User: The target is a DUF7736 domain-containing protein from Seunavirus, possibly a single domain of it: MSKRLTKEQAIIITGYTGYTACEFGLFHEDVEKRLGRPVWTHEFGNEQFSEQLRDLYRVDYLAICYNPEEAE

The starting minibinder is: NYLKNMAYPIVKYLIDKVIKILGPDAGEVRKIKKEVEKSGGKVSEELVKKFLNLLQVVKKETKKILSKKEKEILEDIEKSLEIIIKYLRKNN

Here is the predicted structure of the unmutated complex.
């Protein structure tokens, strides 16, 4: 078993928390995929855009959080 | 925002984009890349300023004919670095 995050988990954690868990390029690609448009790097410095992205990742982030009722 | 907590991975990403665009003219930028890799996962305001200043010089001095898209990407990189510098200055 791998001790590392999966690709999707790393992207979701990066998107919701704002702390990097993967290469920025990988996160950037996922953002463009989710929004369906190209995204300039400087947009990640805009507060409103950042709030939009955090909301975009929220459901997925909560879905990967540890839940003792579903734990291994 | 993401630039606040992710300066190191973003600067590293942007350096690689500049190297790809400038090709043979990217020699000094590769030196900045090595400095960032040696920074231990944090970038200083001084190092990011050094990168921005170097990018502006190389843009003016390069003999490579840059496409419209390449020029736009370099402008995006400059904007991003300016924003990162502001956040690093506040958090010094």
């Amino acid at each position: 078993m791998s001790k590392r995050l999966t690709k999707e988990q790393a992207i979701i954690i990066t998107g919701y928390t704002g702390y990097t868990a993967c290469e920025f390029g990988l996160f950037h690609e996922d953002v463009e995929k989710r929004l369906g448009r190209p995204v300039w790097t400087h947009e990640f410095g805009n507060e409103q855009f950042s709030e939009q992205l955090r909301d975009l990742y929220r459901v997925d982030y909560l879905a990967i959080c540890y839940n003792p009722e579903e734990a291994e | 925002n993401y630039l606040k907590n992710m300066a190191y991975p973003i600067v590293k990403y942007l350096i690689d984009k500049v190297i790809k665009i400038l090709g043979p003219d990217a020699g000094e930028v590769r030196k900045i890349k090595k400095e960032v890799e040696k920074s231990g996962g944090k970038v200083s305001e001084e190092l990011v300023k050094k990168f921005l200043n170097l990018l502006q010089v190389v843009k003016k001095e390069t003999k490579k004919i840059l496409s419209k898209k390449e020029k736009e990407i370099l402008e995006d990189i400059e904007k991003s670095l300016e924003i990162i510098i502001k956040y690093l200055r506040k958090n010094n």

Where do they meet?

Reply: The binder's helix 1 lies along target G15, G18, Y19, T20, F24, F27 and H28, while helix 4 meets target W40, T41 and H42. All structures and outcomes here come from a prediction model, so real binding may differ.

User: In the first round, is the N5H+S80D variant a stronger binder than the starting design?

Reply: No, it is predicted to be far weaker. In the parent, binder N5 rests against target Y19, and binder S80 hydrogen-bonds to the target's H42 backbone. The variant cannot be placed reliably, leaving the cause open.

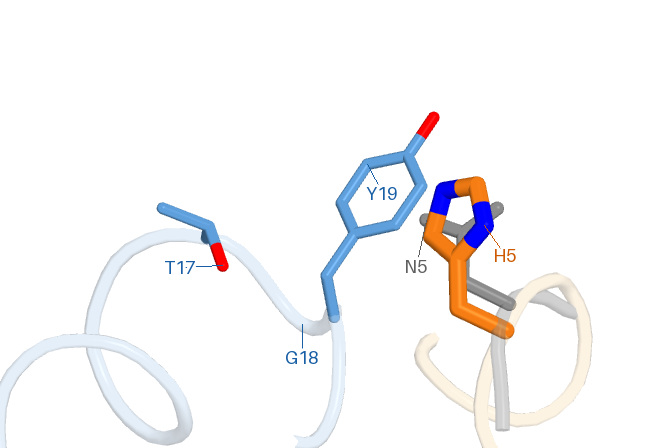
N5H beside target G18 and Y19, with the old side chain gray, the new one orange and target residues blue. Dashes in these pictures mark polar contacts in a single prediction; some don't hold up in repeat predictions, and the text doesn't count them.

User: Could N1R+D76Q give a tighter hold?

Reply: No, a much looser hold is expected, with no dependable placement. The parent's N1 hydrogen-bonds to the target's G45 backbone, and its D76 to the backbone of target T41 and H42. Glutamine, longer and uncharged, may suit that spot poorly.

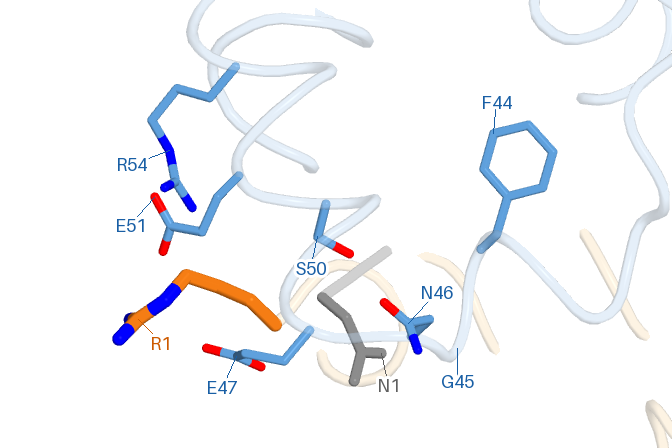
N1R near target G45 and E47.

User: Would P9G+S80T be preferred over the parent?

Reply: Yes, it is predicted to bind better. Binder T80 keeps serine's bond to the target's H42 backbone, adds one to target T41, and nestles against both, plausibly helped by its extra methyl. Binder G9 gives up proline's contact with target T20 and only grazes F24. Either mutation could be responsible, and both carry into the new parent.

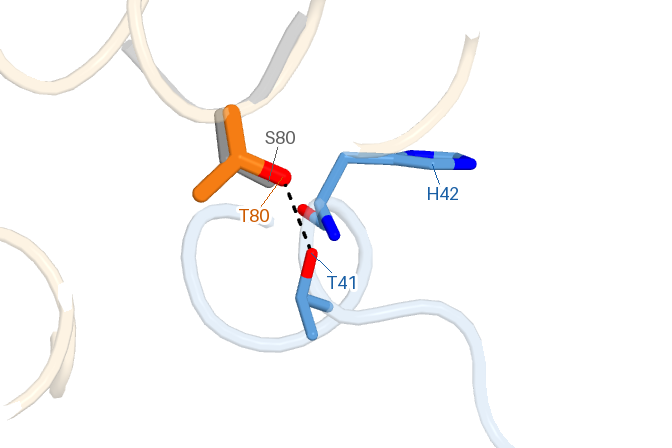
S80T with target T41 and H42.

User: What's the likely effect of I10R+E72Q?

Reply: Likely a large loss in binding. Binder R10 still meets target F24 and adds a bond to the T41 backbone, while binder Q72 stays against target W40. However, binder N1 loses target G45 and E47, and binder Y2 loses its packing against G15. A charge beside the target's F24 ring may be costly.

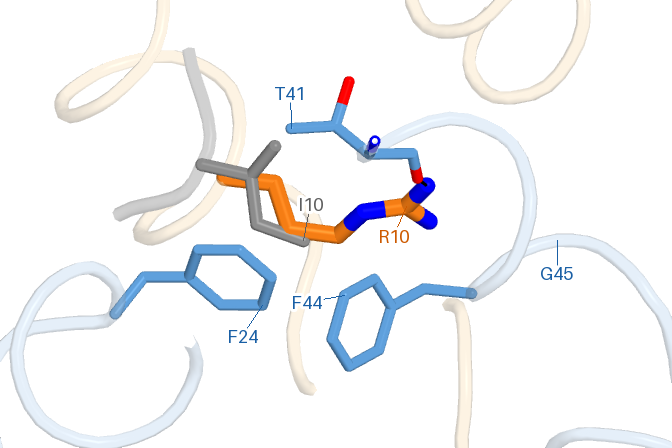
I10R near target F24 and T41.

User: Is M6I+K17R+E72A a stronger binder?

Reply: No, weaker in the prediction. Binder M6 lies against target T14, T20 and F24; the shorter, branched isoleucine trades T14 for Y19 and may fit less well. Binder R17 just brushes target T41, and binder A72 keeps contact with target W40.

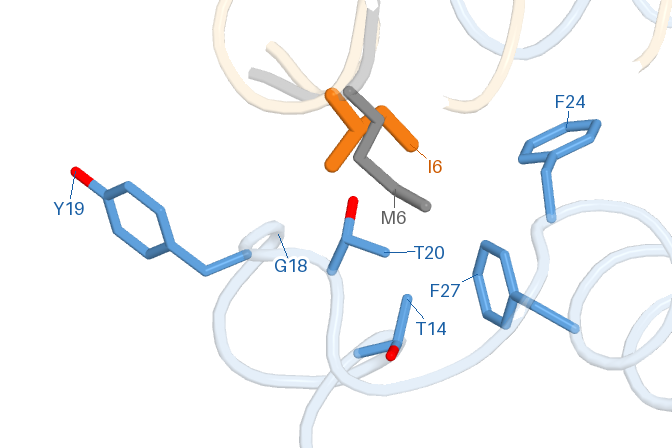
M6I among target T14, Y19, T20 and F24.

User: Could G9Y+L14D+E72A tighten the hold?

Reply: No, the modelled hold is far looser. Binder Y9 reaches target T20 as binder M6 loses it, suggesting crowding. Binder L14 sits against target T41, which aspartate scarcely reaches. Binder A72 stays on target W40.

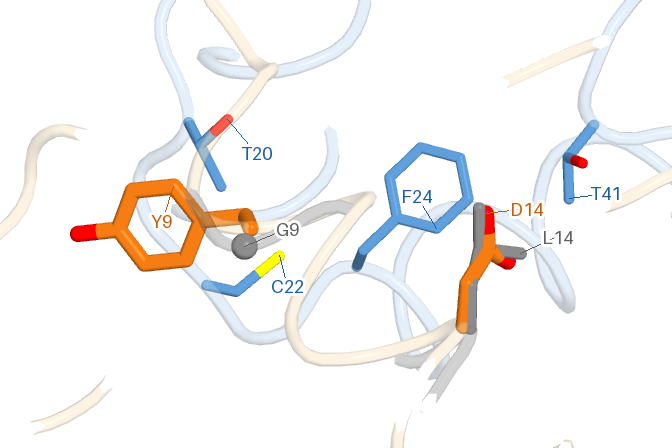
G9Y and L14D near target T20, F24 and T41.

User: Would I10F+Y13T+I73A engage the target better?

Reply: No, the prediction strongly favors the parent. Binder F10 adds target F44 to its F24 contact, but binder T13 loses tyrosine's contact with target G25 and hydrogen bond to H28, presumably for lack of reach. Binder position 73 skims target W40 either way.

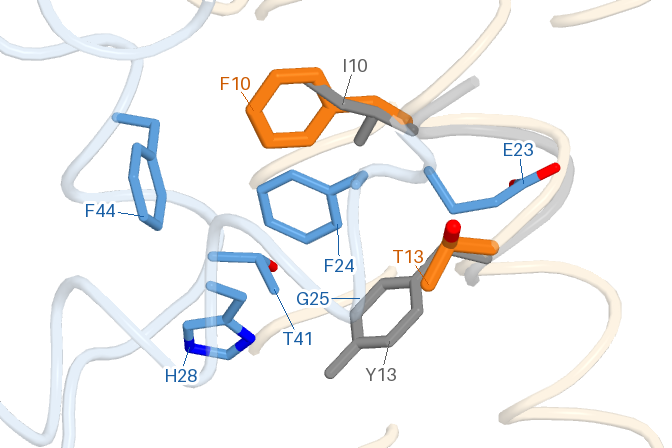
Y13T and I10F near target F24, G25, H28 and F44.

User: What is Y2Q+L14E likely to do?

Reply: A loss in binding is likely. Binder Q2 keeps tyrosine's hydrogen bond to the target's G15 backbone but lets go of F27, F44 and L53, so the ring may matter beyond that bond. Binder E14 gains a hydrogen bond to target T41, without rescuing the pair.

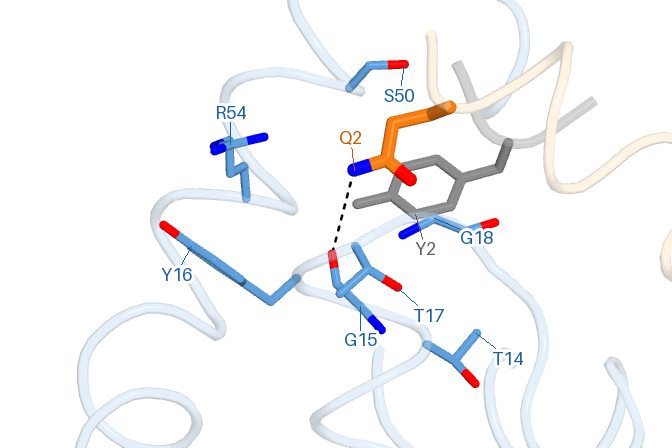
Y2Q near target G15, G18 and S50.

User: Is L3Y+M6N+Y13L stronger than the parent?

Reply: No, it is computed to be much weaker, and its position is uncertain. It alters binder L3 against target F44 and G45, binder M6 against target T20 and F24, and binder Y13 at target H28, so no single culprit emerges.

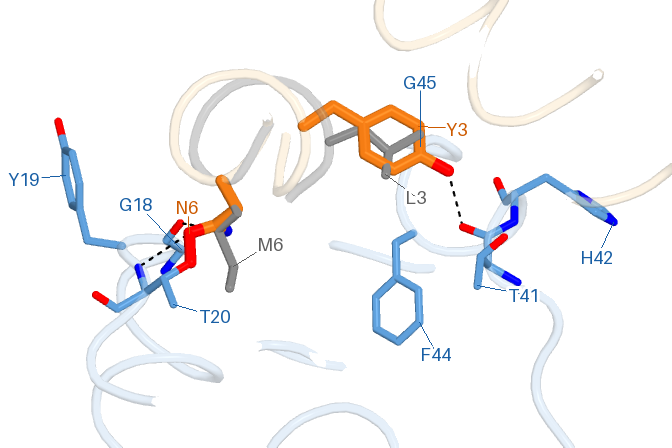
M6N and L3Y near target T20, F44 and G45.

User: Could I10E+D76L+K79H grip more tightly?

Reply: No, a far looser grip is predicted, without a trustworthy arrangement. Leucine cannot make binder D76's side-chain hydrogen bonds, glutamate puts charge where binder I10 meets target F24, and histidine replaces binder K79 against target H42. Any could contribute.

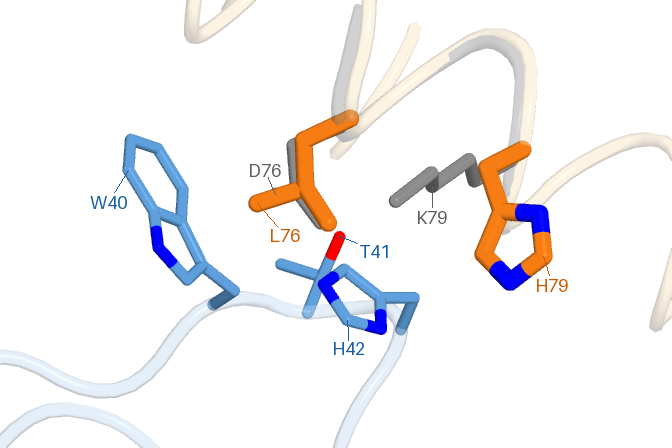
D76L and K79H, laid onto the parent's pose, by target W40, T41 and H42.

User: Would Y2F+E72I+D76E be preferred?

Reply: No, the parent is expected to bind much better. Lacking the hydroxyl, binder F2 loses the bond to target G15. Binder E76 keeps the charge and bonds to target H42, but forfeits aspartate's bonds to T41 and the backbone, suggesting length matters. Binder I72 remains against target W40.

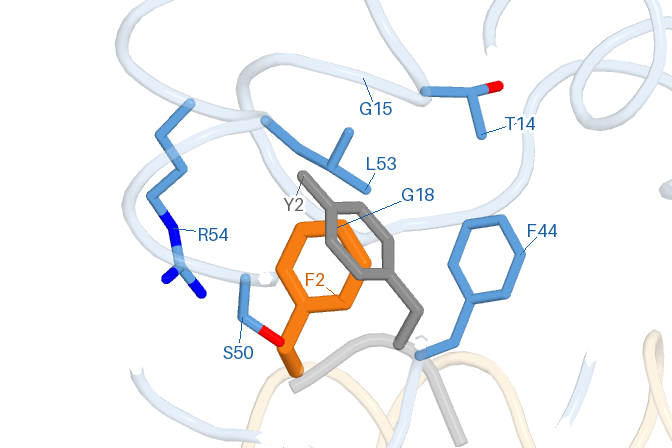
Y2F near target G15, G18, S50 and L53.

User: What's the likely effect of N1S+Y13Q?

Reply: Likely a large drop in binding. Binder S1 loses asparagine's contacts with target G45 and E47, and neighboring Y2 leaves target F27 and F44. Binder Q13 retains target F24 but not G25 or H28, so polarity alone seems not to replace tyrosine.

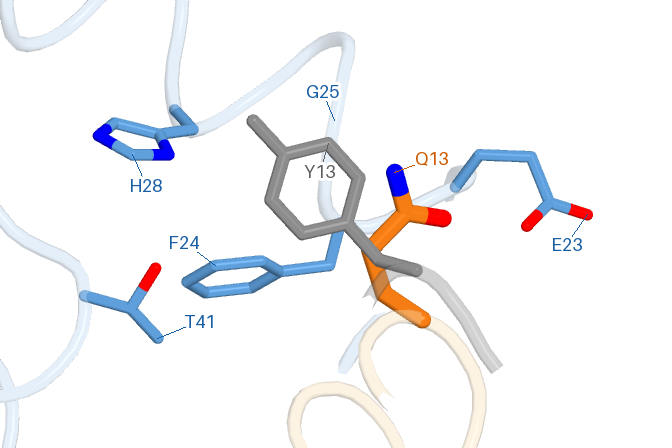
Y13Q near target F24, G25 and H28.

User: Is N53E+E72A+K86E a stronger binder?

Reply: No, it is predicted to be about equivalent. Binder positions 53 and 86 have no lasting target contact before or after, and alanine at 72 meets target W40 as glutamate does. The parent stays.

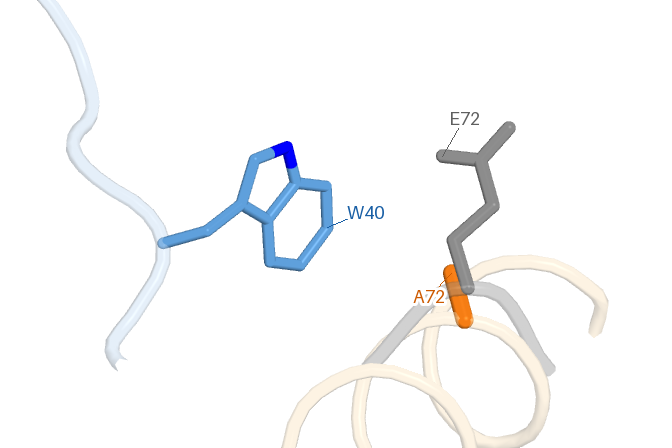
E72A beside target W40.

User: Could Y2L+L3I+G9Y hold on more tightly?

Reply: No, the computed hold is looser. Binder L2 keeps target F27 and F44 but loses G15 and L53, which may need tyrosine's length and hydroxyl. Binder I3 preserves leucine's contacts, and binder Y9 again meets target T20.

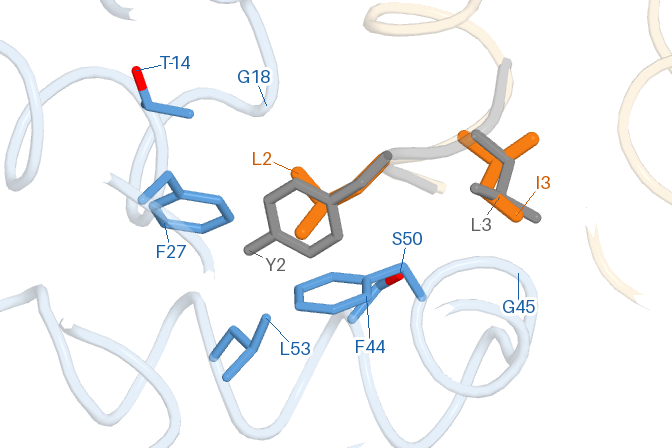
Y2L and L3I near target F27, F44, G45 and L53.

User: Would Y2W+E72Q be preferred?

Reply: No, the parent binds better in the model. Binder W2 covers target G15, G18, S50 and L53 but drops the G15 hydrogen bond, F27 and F44, so a bigger ring seems no substitute. Binder Q72 only grazes target W40.

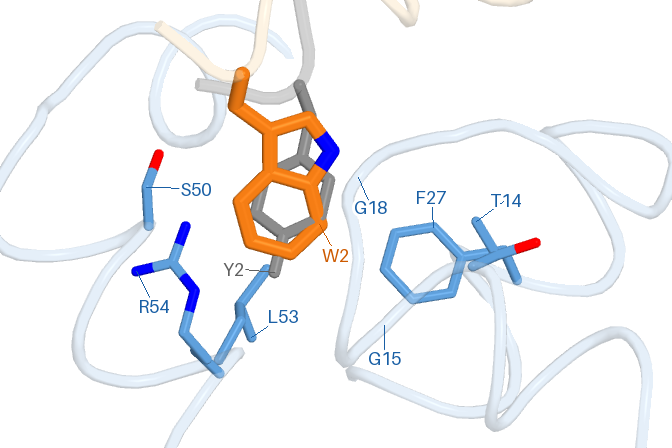
W2 from the Y2W mutation, among target G15, G18, S50 and L53.

User: What should be expected from N1T+Y13T+D76N?

Reply: Likely a large loss, with no reliable placement. Asparagine matches binder D76's size but lacks the charge that may strengthen its bonds to the target backbone. Binder N1 and Y13, partners of target E47 and H28, also change, so the cause stays unresolved.

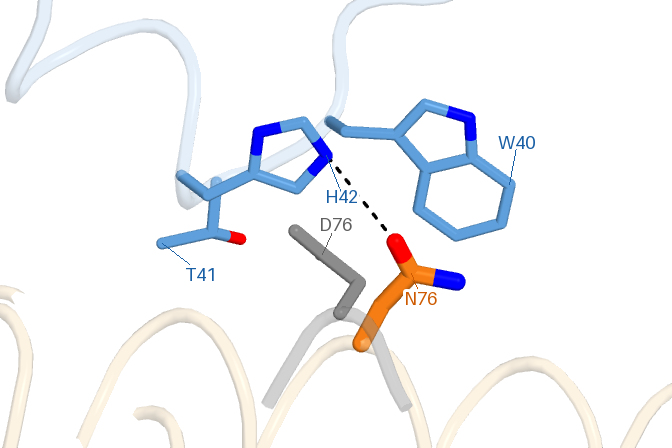
D76N by target W40, T41 and H42.

User: Is L14N+K17R+E72A a stronger binder?

Reply: Yes, it is predicted to be stronger. Binder N14 keeps leucine's contact with target T41 and adds a hydrogen bond, while binder Y13 now meets T41 too. Binder R17 and A72 lightly touch target W40, and binder Y2 gives up target F27 and F44. A neutral amide may suit T41 better than the acids tried earlier, though no variant isolates it. All three mutations enter the new parent.

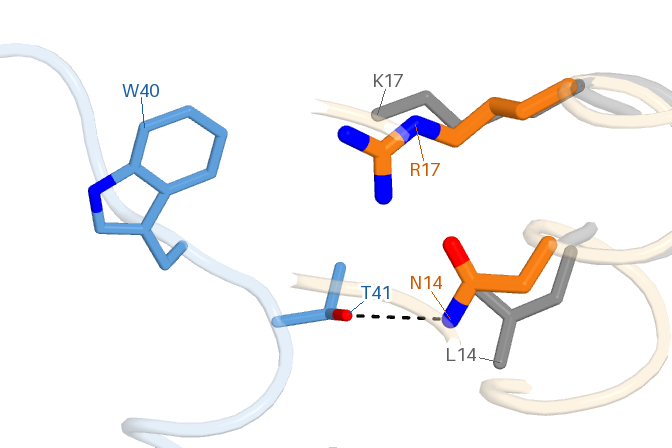
L14N and K17R near target W40 and T41.

User: Could I10P+I73T tighten the hold?

Reply: No, the predicted hold stays similar, and the parent is kept. Binder P10 meets target F24 as isoleucine does, and binder T73 still skims target W40. Proline often disrupts helices, but its compact, nonpolar ring appears tolerated here.

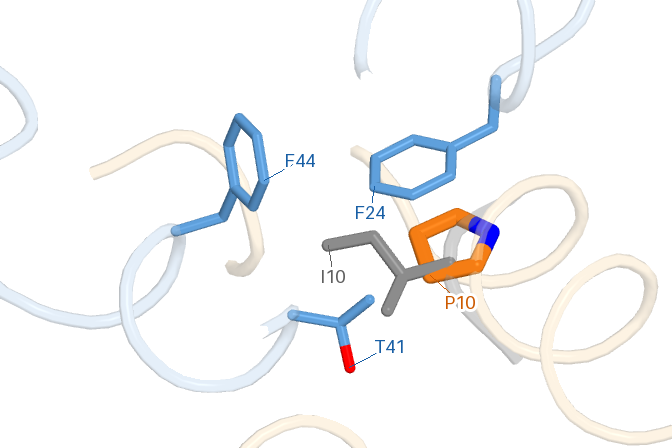
I10P near target F24, T41 and F44.

User: Which design comes out best?

Reply: The one carrying P9G+L14N+K17R+E72A+S80T, predicted to bind far better than the start, with a confidently modelled interface: NYLKNMAYGIVKYNIDRVIKILGPDAGEVRKIKKEVEKSGGKVSEELVKKFLNLLQVVKKETKKILSKKEKAILEDIEKTLEIIIKYLRKNN

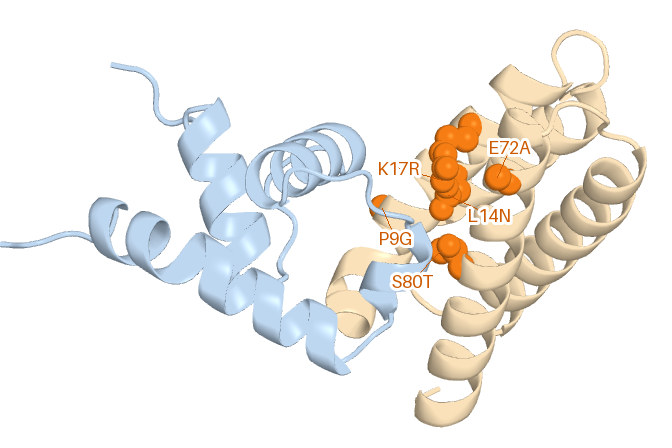
The final complex, with the target pale blue, the binder pale orange and side chains differing from the start as orange spheres.

User: What does this target want from a binder?

Reply: The predictions favor hydrogen bonding around target T41 and H42, supplied by aspartate at binder position 76, threonine at 80 and asparagine at 14, with K79 and I83 resting against H42. Along helix 1, they favor tyrosine at 2, reaching the target's G15 backbone, and methionine at 6, a compact nonpolar residue at 10 and tyrosine at 13 around target F24. Binder positions 53, 72 and 86 look tolerant.

They disfavor replacing binder Y2, M6, Y13 or D76, even conservatively, and placing tyrosine at 9, charge or an aromatic ring at 10, or an acid at 14. Because every round combines mutations, these preferences remain inferences.